# Editing a nanobody against a DUF4268 protein

The target is a DUF4268 domain-containing protein from Bacillota: MFFRKKADEEMLKFFWAWFEQNEEWIIATSKTDRMAVVNAVDEKLSPAFACYHVEIEFQLGYNDGHGEFFFFDLNKRALRKDAEKLASLMPAKLQQNWTFIIEH

The starting nanobody, numbered sequentially along the chain: QVKLEESGGGLVQAGGSLRLSCAASGRDTGSYASGWFRQTPGKERELVAAIWKSHTGHHYADSVKGRFTISRDNAKSTVYLQMNSLKPEDTAVYYCAAPYYRAKAMYWGPGTQVTVSS

Computed backbone of the complex, before any changes:
Amino acid sequence: MFFRKKADEEMLKFFWAWFEQNEEWIIATSKTDRMAVVNAVDEKLSPAFACYHVEIEFQLGYNDGHGEFFFFDLNKRALRKDAEKLASLMPAKLQQNWTFIIEH
Amino acid sequence: QVKLEESGGGLVQAGGSLRLSCAASGRDTGSYASGWFRQTPGKERELVAAIWKSHTGHHYADSVKGRFTISRDNAKSTVYLQMNSLKPEDTAVYYCAAPYYRAKAMYWGPGTQVTVSS
């Protein structure tokens, strides 16, 4: 309460690097084993948000050659600001195939 | 705790090469990912290269593609960064880093200075 919470920015950079490198696996596996993808994403992403002491919530979808990554801010202004930081770190090449969406 | 130690930094002329090493020690040395960041004063740390244990993949920043190569020797618990065709803009402190996801922590080496003179 008396200090500002902030996600680990360098972990966010590692997350996007992993996502970009593994995009083919993510797309293919989301069609046959969505929970394996969700668990891999959670493993790589949730630790960056450990300061919030809550489970982050997200959803992924891939349809018609385009992906959507939904990140839920849980109505927390600090978490929304970190979600915006996460969005800003998304590689330009990945943005060609994916839209990052912050939800309430 | 995991301890990361870099070596191999120094002064080199433009066009030259250096090889950085990052040795990992400690109880939990089996990181799924390792990488190199670099930083110049007043700027954010840039992820330069990364390598993953579980998938045989490599990541490189666009600014170093084709010049830098990351590799891993698992028997020695060591990650390498081969830096060729060095440019003055590669001058930075280079940090070895590893996200240890179970520990919810990023572990860092102390950094090694690379200086590329024109």
């Amino acid at each position: 309460m008396f200090f500002r919470k902030k996600a680990d920015e360098e972990m966010l950079k590692f997350f996007w690097a992993w996502f970009e490198q593994n995009e083919e696996w993510i797309i293919a596996t989301s069609k046959t084993d969505r929970m394996a993808v969700v668990n891999a994403v959670d493993e790589k992403l949730s630790p960056a948000f450990a300061c919030y002491h809550v489970e982050i919530e997200f959803q992924l979808g891939y349809n018609d050659g385009h992906g959507e990554f939904f990140f839920f801010d849980l109505n927390k202004r600090a978490l929304r600001k970190d979600a915006e930081k996460l969005a800003s770190l998304m590689p330009a090449k990945l943005q060609q195939n994916w839209t990052f969406i912050i939800e309430h | 705790q995991v301890k990361l130690e870099e070596s191999g930094g120094g002064l080199v002329q433009a066009g030259g090469s250096l090889r950085l090493s990052c040795a990992a020690s400690g109880r939990d040395t089996g990181s799924y990912a390792s990488g190199w960041f670099r930083q110049t004063p007043g700027k954010e740390r840039e992820l330069v290269a990364a390598i993953w244990k579980s998938h045989t993949g490599h990541h490189y920043a666009d600014s170093v593609k084709g010049r830098f190569t990351i590799s891993r020797d698992n028997a020695k618990s060591t990650v390498y960064l081969q830096m060729n065709s060095l440019k003055p803009e590669d001058t930075a402190v280079y940090y070895c880093a590893a996200p240890y996801y179970r520990a919810k922590a990023m572990y860092w080496g102390p950094g090694t200075q690379v200086t590329v003179s024109s």

All structures and changes in binding here are computational predictions, unconfirmed by measurement.

## 1. Y101→D

Y101, in the binder's CDR3, rests against target E43, K44 and P47. Replacing it with aspartate is predicted to diminish binding. That packing disappears, and a negative charge now sits near target E43, probably adding repulsion. The starting design remains the current lead, and only edits that improve on the lead are carried forward.

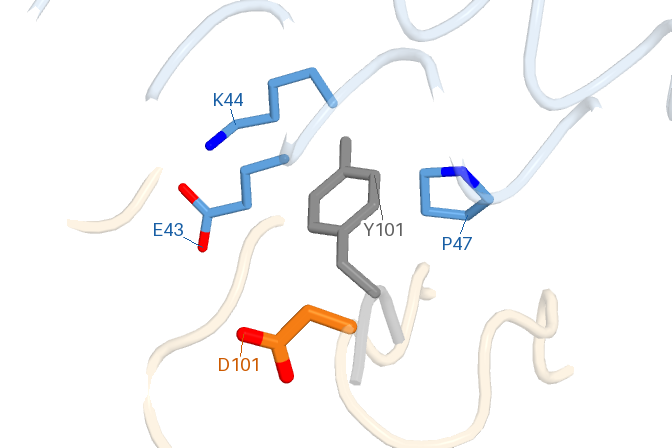
Y101→D beside target E43, K44 and P47, with the old side chain gray, the new one orange and target residues blue. The close-ups each come from a single predicted structure, whose polar contacts are dashed; a bond that most other predictions lack is treated as absent in the text.

## 2. A97→P

A97 in CDR3 only grazes target F14. Proline here is predicted to be severely damaging. No reliable bound arrangement emerges, perhaps because proline distorts the backbone at the base of the loop.

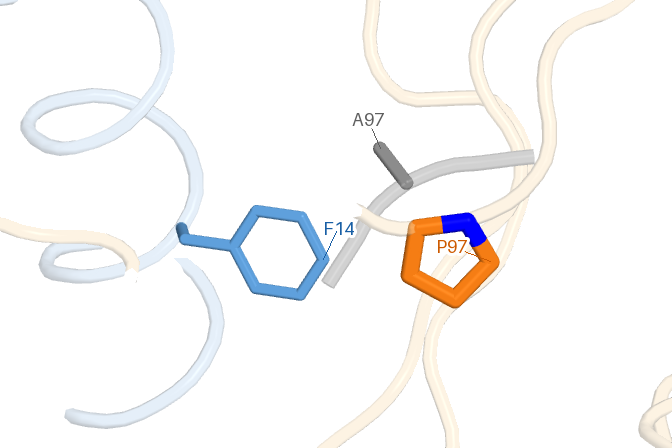
A97→P near target F14, with the mutant laid onto the earlier pose.

## 3. W52→F, P99→L, K104→A

W52 in CDR2 lies against target A17, W18 and Q21. In CDR3, P99 contacts target F14, while K104 reaches target P47 and A50. Together, the edits are expected to enhance affinity, and all three enter the current lead.

F52 keeps target A17 and W18, L99 covers M11 as well as F14, and A104 retains P47. Binder H55, H59 and A97 also pick up target W25, E20 and F14, respectively. A closer hydrophobic fit is plausible, but no single edit can be credited.

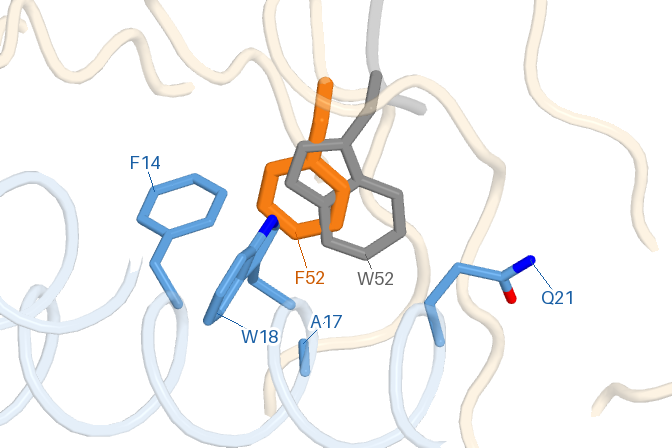
W52→F with target F14, A17, W18 and Q21.

## 4. L99→V

The binder's L99 spans target M11 and F14. With valine, the predicted effect is negative. V99 touches only F14, while binder A97 loses target F14 and H59 loses target E20. Leucine's extra reach seems to matter.

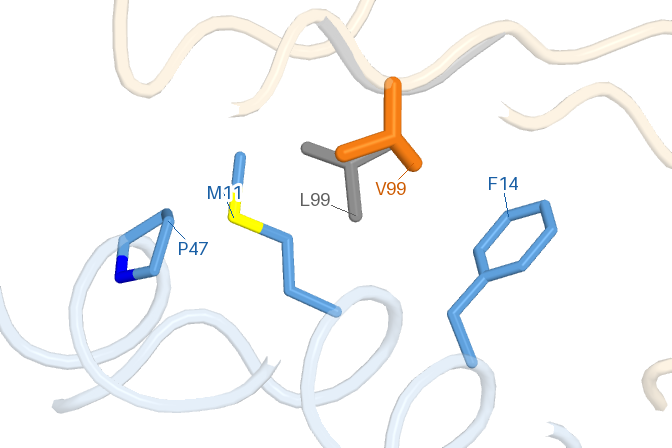
L99→V with target M11, F14 and P47.

## 5. Y101→Q

This edit removes the tyrosine ring from target E43, K44 and P47. It is expected to reduce affinity sharply. Q101 touches and hydrogen bonds to E43 but leaves the other two. Binder Y32 meets target K44 and H55 meets target N22, while H59 loses target E20. The new contacts apparently cannot replace the ring's broad surface.

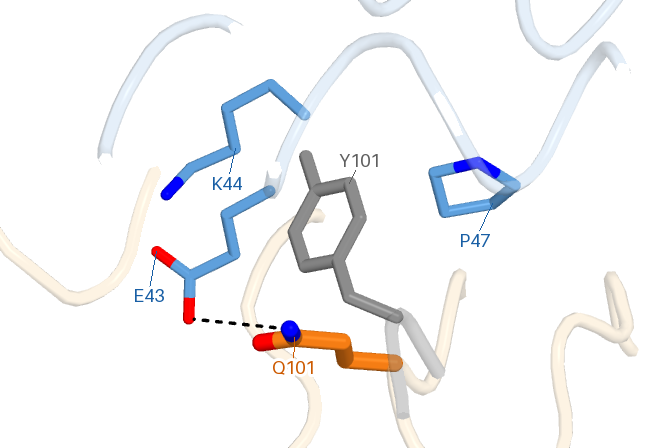
Y101→Q with target E43, K44 and P47.

## 6. S54→F, G57→V, M106→I

In CDR2, S54 skims target W18, E43 and K44, and G57 skims Q21. M106 in CDR3 nestles against target E10, M11 and F14. The combination is predicted to be highly damaging. The model finds no convincing complex, so crowding or lost methionine packing can only be guesses.

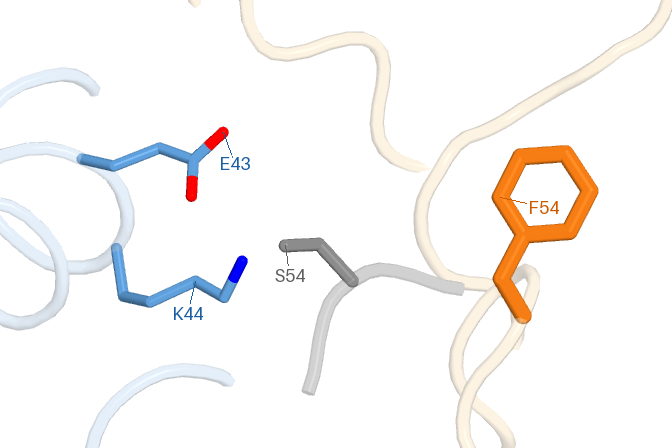
S54→F near target E43 and K44, with the mutant laid onto the earlier pose.

## 7. Y32→D

Y32 in CDR1 has no consistent contact with the target. Aspartate is predicted to be advantageous and joins the current lead. D32 makes no lasting contact either, and binder H59 loses target E20, so the contacts do not explain the gain.

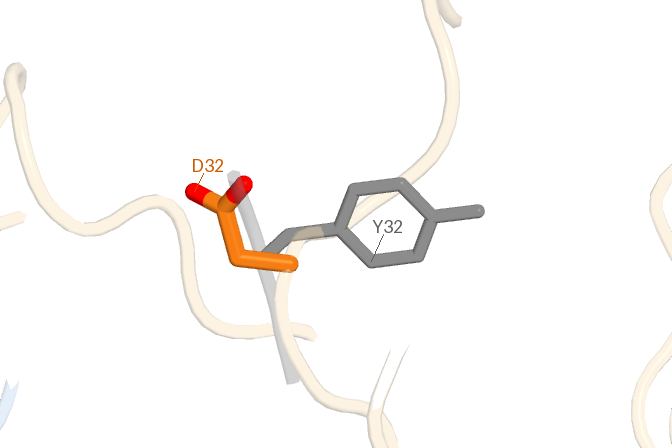
Y32→D, with no target residue close enough to draw.

## 8. A50→S, G57→K, A105→F

Binder A50 in CDR2 sits against target F14, while G57 and CDR3's A105 merely brush target Q21 and M11, respectively. The predicted effect is strongly negative. No dependable binding mode appears. A hydroxyl beside F14 or added bulk at the other sites could be responsible.

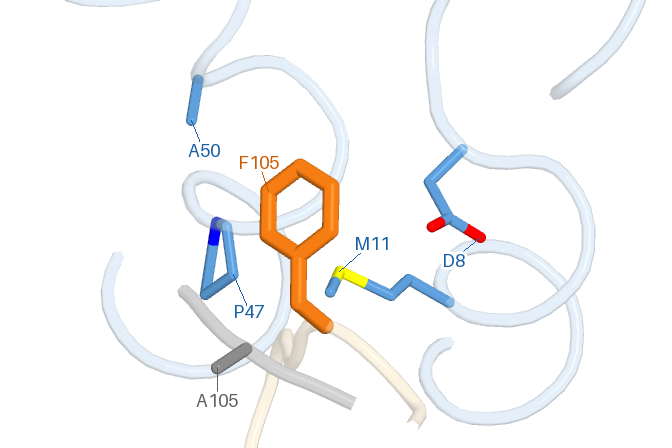
A105→F near target D8, M11, P47 and A50, with the mutant laid onto the earlier pose.

## 9. Y101→Q

Glutamine again replaces the tyrosine on target E43, K44 and P47, now with binder D32 present. The mutant is predicted to diminish binding. Q101 keeps those neighbors and hydrogen bonds to K44, but binder L99 loses target F14. The ring may help seat the rest of CDR3.

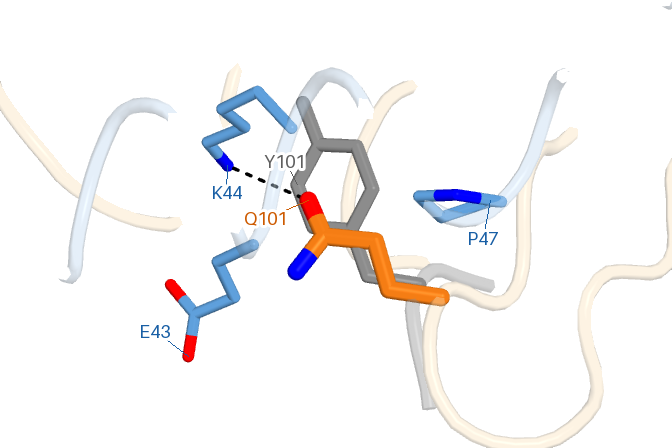
Y101→Q beside target E43, K44 and P47.

## 10. Y101→L

Leucine offers a nonpolar substitute for the ring on target E43, K44 and P47. This is expected to reduce affinity. L101 touches the same residues, though binder F52 slips off target F14. Hydrophobicity alone seems insufficient without tyrosine's size and flat shape.

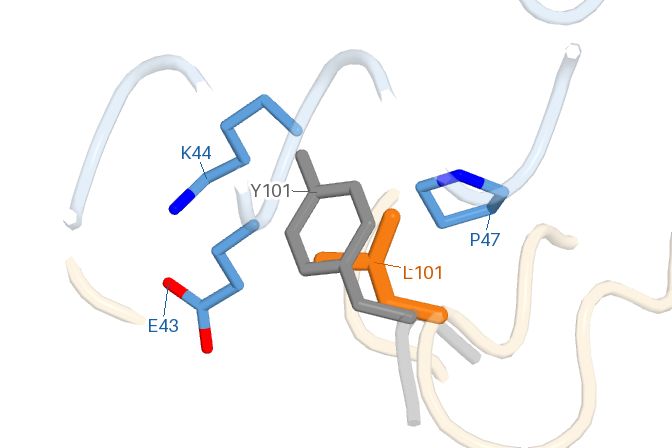
Y101→L with target E43, K44 and P47.

## 11. G57→T, H58→T, Y101→L

G57 and H58 in CDR2 lie at the fringe of target Q21, and Y101 covers target E43, K44 and P47. The predicted effect of this set is negative. T57 settles against Q21, T58 stays peripheral, and L101 keeps tyrosine's neighbors. The threonines apparently fail to offset the missing ring.

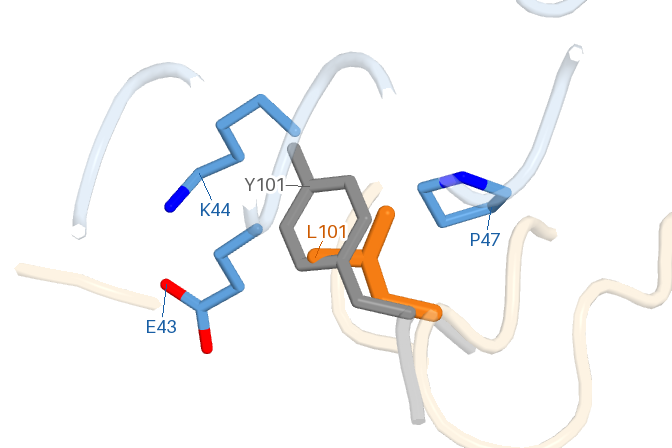
Y101→L, one of this mutant's edits, with target E43, K44 and P47.

## 12. H58→T, Y101→L, A104→K

Binder H58 grazes target Q21, Y101 rests on target E43, K44 and P47, and A104 also touches P47. These edits are predicted to diminish binding greatly.

K104 reaches target P47 and A50, and binder H59 hydrogen bonds to target E20. However, L101 loses P47 and binder F52 loses target F14. The long lysine may compete with leucine for room around P47.

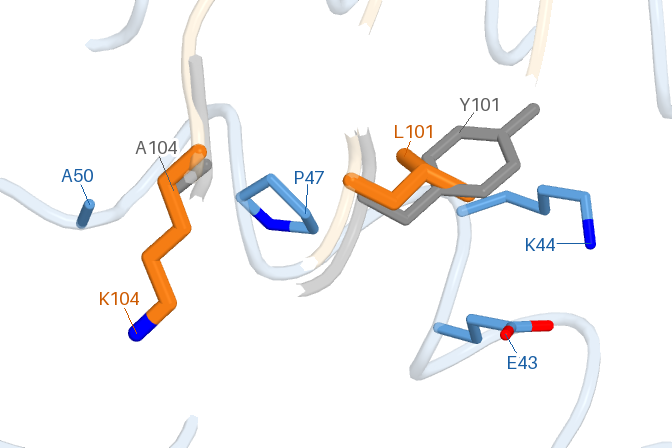
Y101→L and A104→K with target E43, K44, P47 and A50.

## 13. Y101→D

Aspartate replaces the tyrosine on target E43, K44 and P47, this time in the updated lead. It is predicted to be very damaging. D101 forms a salt bridge with K44, but it presses against the like-charged E43 and abandons P47. Repulsion and lost packing probably outweigh the ion pair.

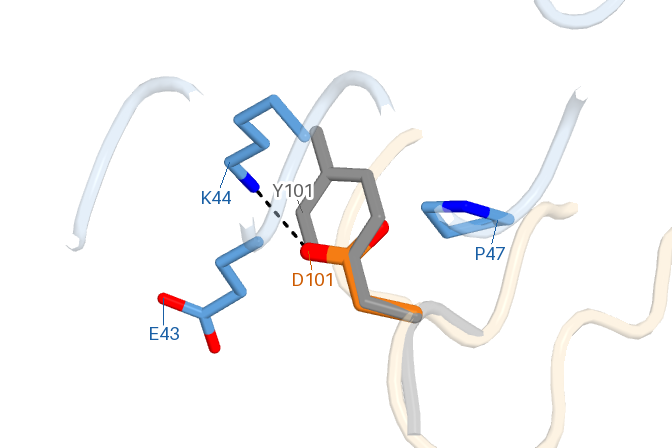
Y101→D beside target E43, K44 and P47.

## 14. H58→T, Y101→L

H58 has only glancing contact with target Q21, while Y101 lies across target E43, K44 and P47. The pair of edits is expected to reduce affinity. T58 remains marginal, L101 keeps tyrosine's partners, and binder H59 hydrogen bonds to target E20. Mutant 12 differs only by K104 and fares worse, which supports alanine at 104, at least alongside L101.

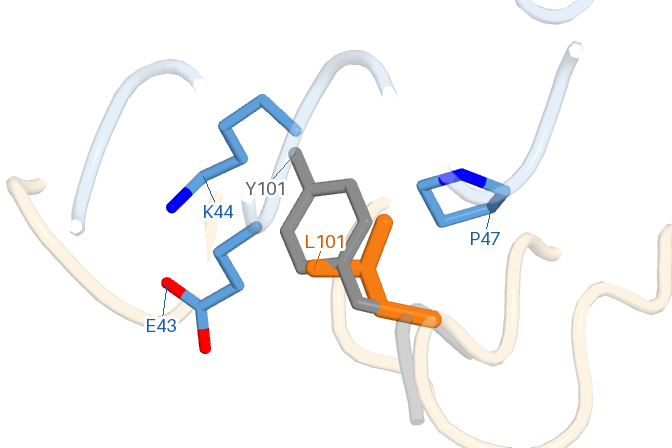
Y101→L shown against target E43, K44 and P47.

## 15. H55→E, G57→T

In CDR2, H55 leans on target N22 and W25, and G57 is just within reach of target Q21. This mutant is predicted to boost binding and becomes the current lead.

E55 packs against target W18 and N22, hydrogen bonds to W18 and forms a salt bridge with target K44. T57 only brushes Q21 and N22. A carboxylate suits both the tryptophan's NH and the lysine's charge, making E55 the likelier contributor, although neither edit is tested alone.

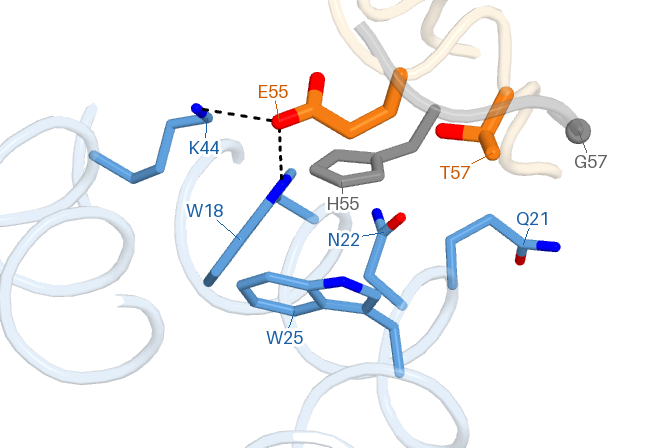
H55→E and G57→T with target W18, Q21, N22, W25 and K44.

## 16. A97→M, A105→F, M106→N

In CDR3, A97 contacts target F14, A105 skims M11, and M106 covers E10, M11 and F14. The predicted effect is negative. M97 keeps F14, and F105 stays marginal. N106 retains M11 and hydrogen bonds to target D8 but gives up E10 and F14, while binder F37 loses target K13. Trading nonpolar coverage for a polar bond may be the cost.

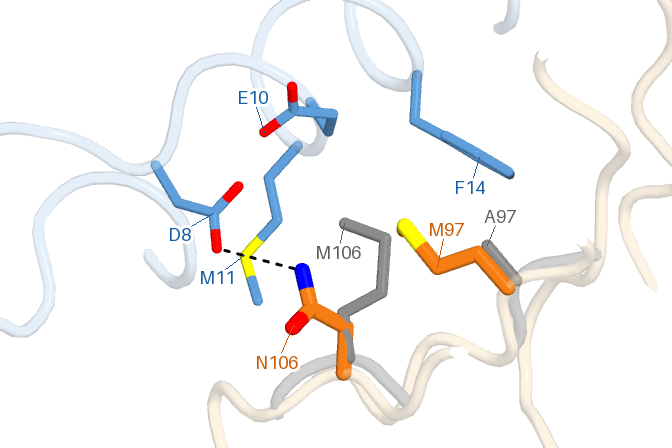
M106→N and A97→M with target D8, E10, M11 and F14.

## 17. S34→R, A104→L

S34 in CDR1 lightly touches target F14, and A104 sits against target P47. Enlarging both is expected to reduce affinity drastically. No trustworthy complex is found. Either side chain might overfill the space beside the target.

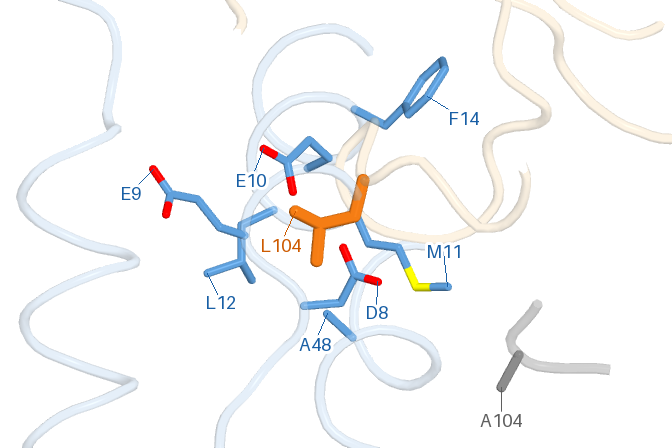
A104→L near target D8, E9, E10, M11, L12, F14 and A48, with the mutant laid onto the earlier pose.

## 18. T57→K, A97→V, A105→H

Binder T57 brushes target Q21 and N22, A97 rests on target F14, and A105 grazes target M11. The set is predicted to be severely damaging.

K57 forms salt bridges with target D8 and E10, far from threonine's neighbors, which suggests the binder has shifted. Binder E55 loses its packing on target W18 and N22 and its salt bridge to K44. V97 hardly reaches F14, and H105 has no stable contact. The new ion pairs appear to be a poor exchange.

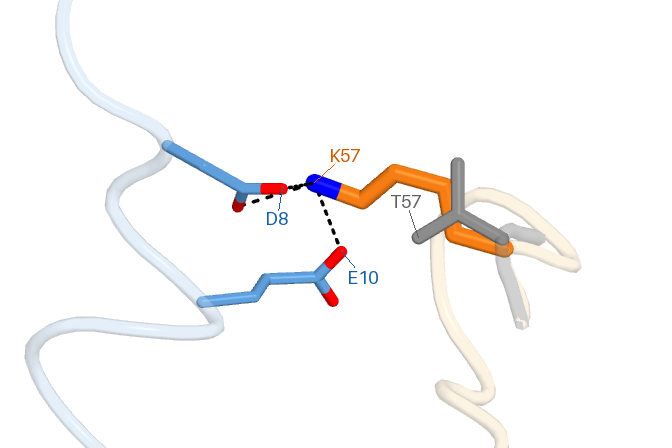
T57→K with target D8 and E10, with the old binder laid onto the new pose.

## What the target wants

The best design overall is mutant 15, which carries Y32→D, W52→F, H55→E, G57→T, P99→L and K104→A. It is predicted to bind much better than the start, with a confidently modelled interface.

Its sequence: QVKLEESGGGLVQAGGSLRLSCAASGRDTGSDASGWFRQTPGKERELVAAIFKSETTHHYADSVKGRFTISRDNAKSTVYLQMNSLKPEDTAVYYCAALYYRAAAMYWGPGTQVTVSS

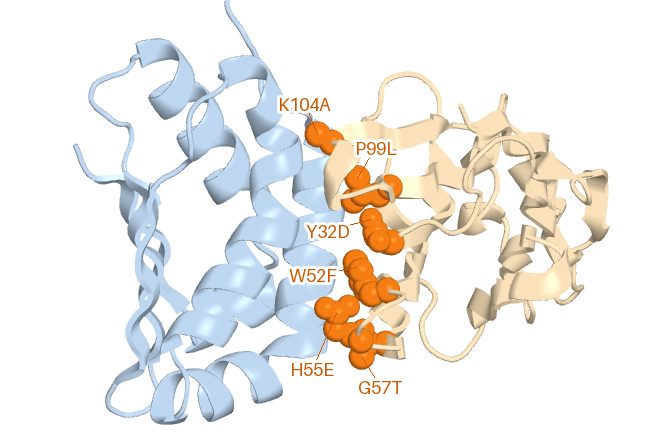
The final complex, with the target pale blue, the binder pale orange and side chains that differ from the start as orange spheres.

The predictions favor a snug nonpolar pocket around target F14, built from binder A33, F37, L47, A50, F52, A97, L99 and M106. Leucine at 99 is preferred over valine and, like M106, also covers target M11. On target E43, K44 and P47, they favor tyrosine at 101 over aspartate, glutamine or leucine, with a small alanine nearby at 104.

Around this core, the favored design pairs binder E55 with target W18 and K44, framework E44 with target K13 and K85, and framework D62 with target K93. Aspartate is also preferred at binder position 32, for reasons the contacts do not reveal.

The predictions argue against proline at 97, a negative charge at 101, and giving up packing for a new hydrogen bond or salt bridge. Added bulk at 34, 54, 104 or 105 and lysine at 57 also look risky, though these appear only in combination with other edits.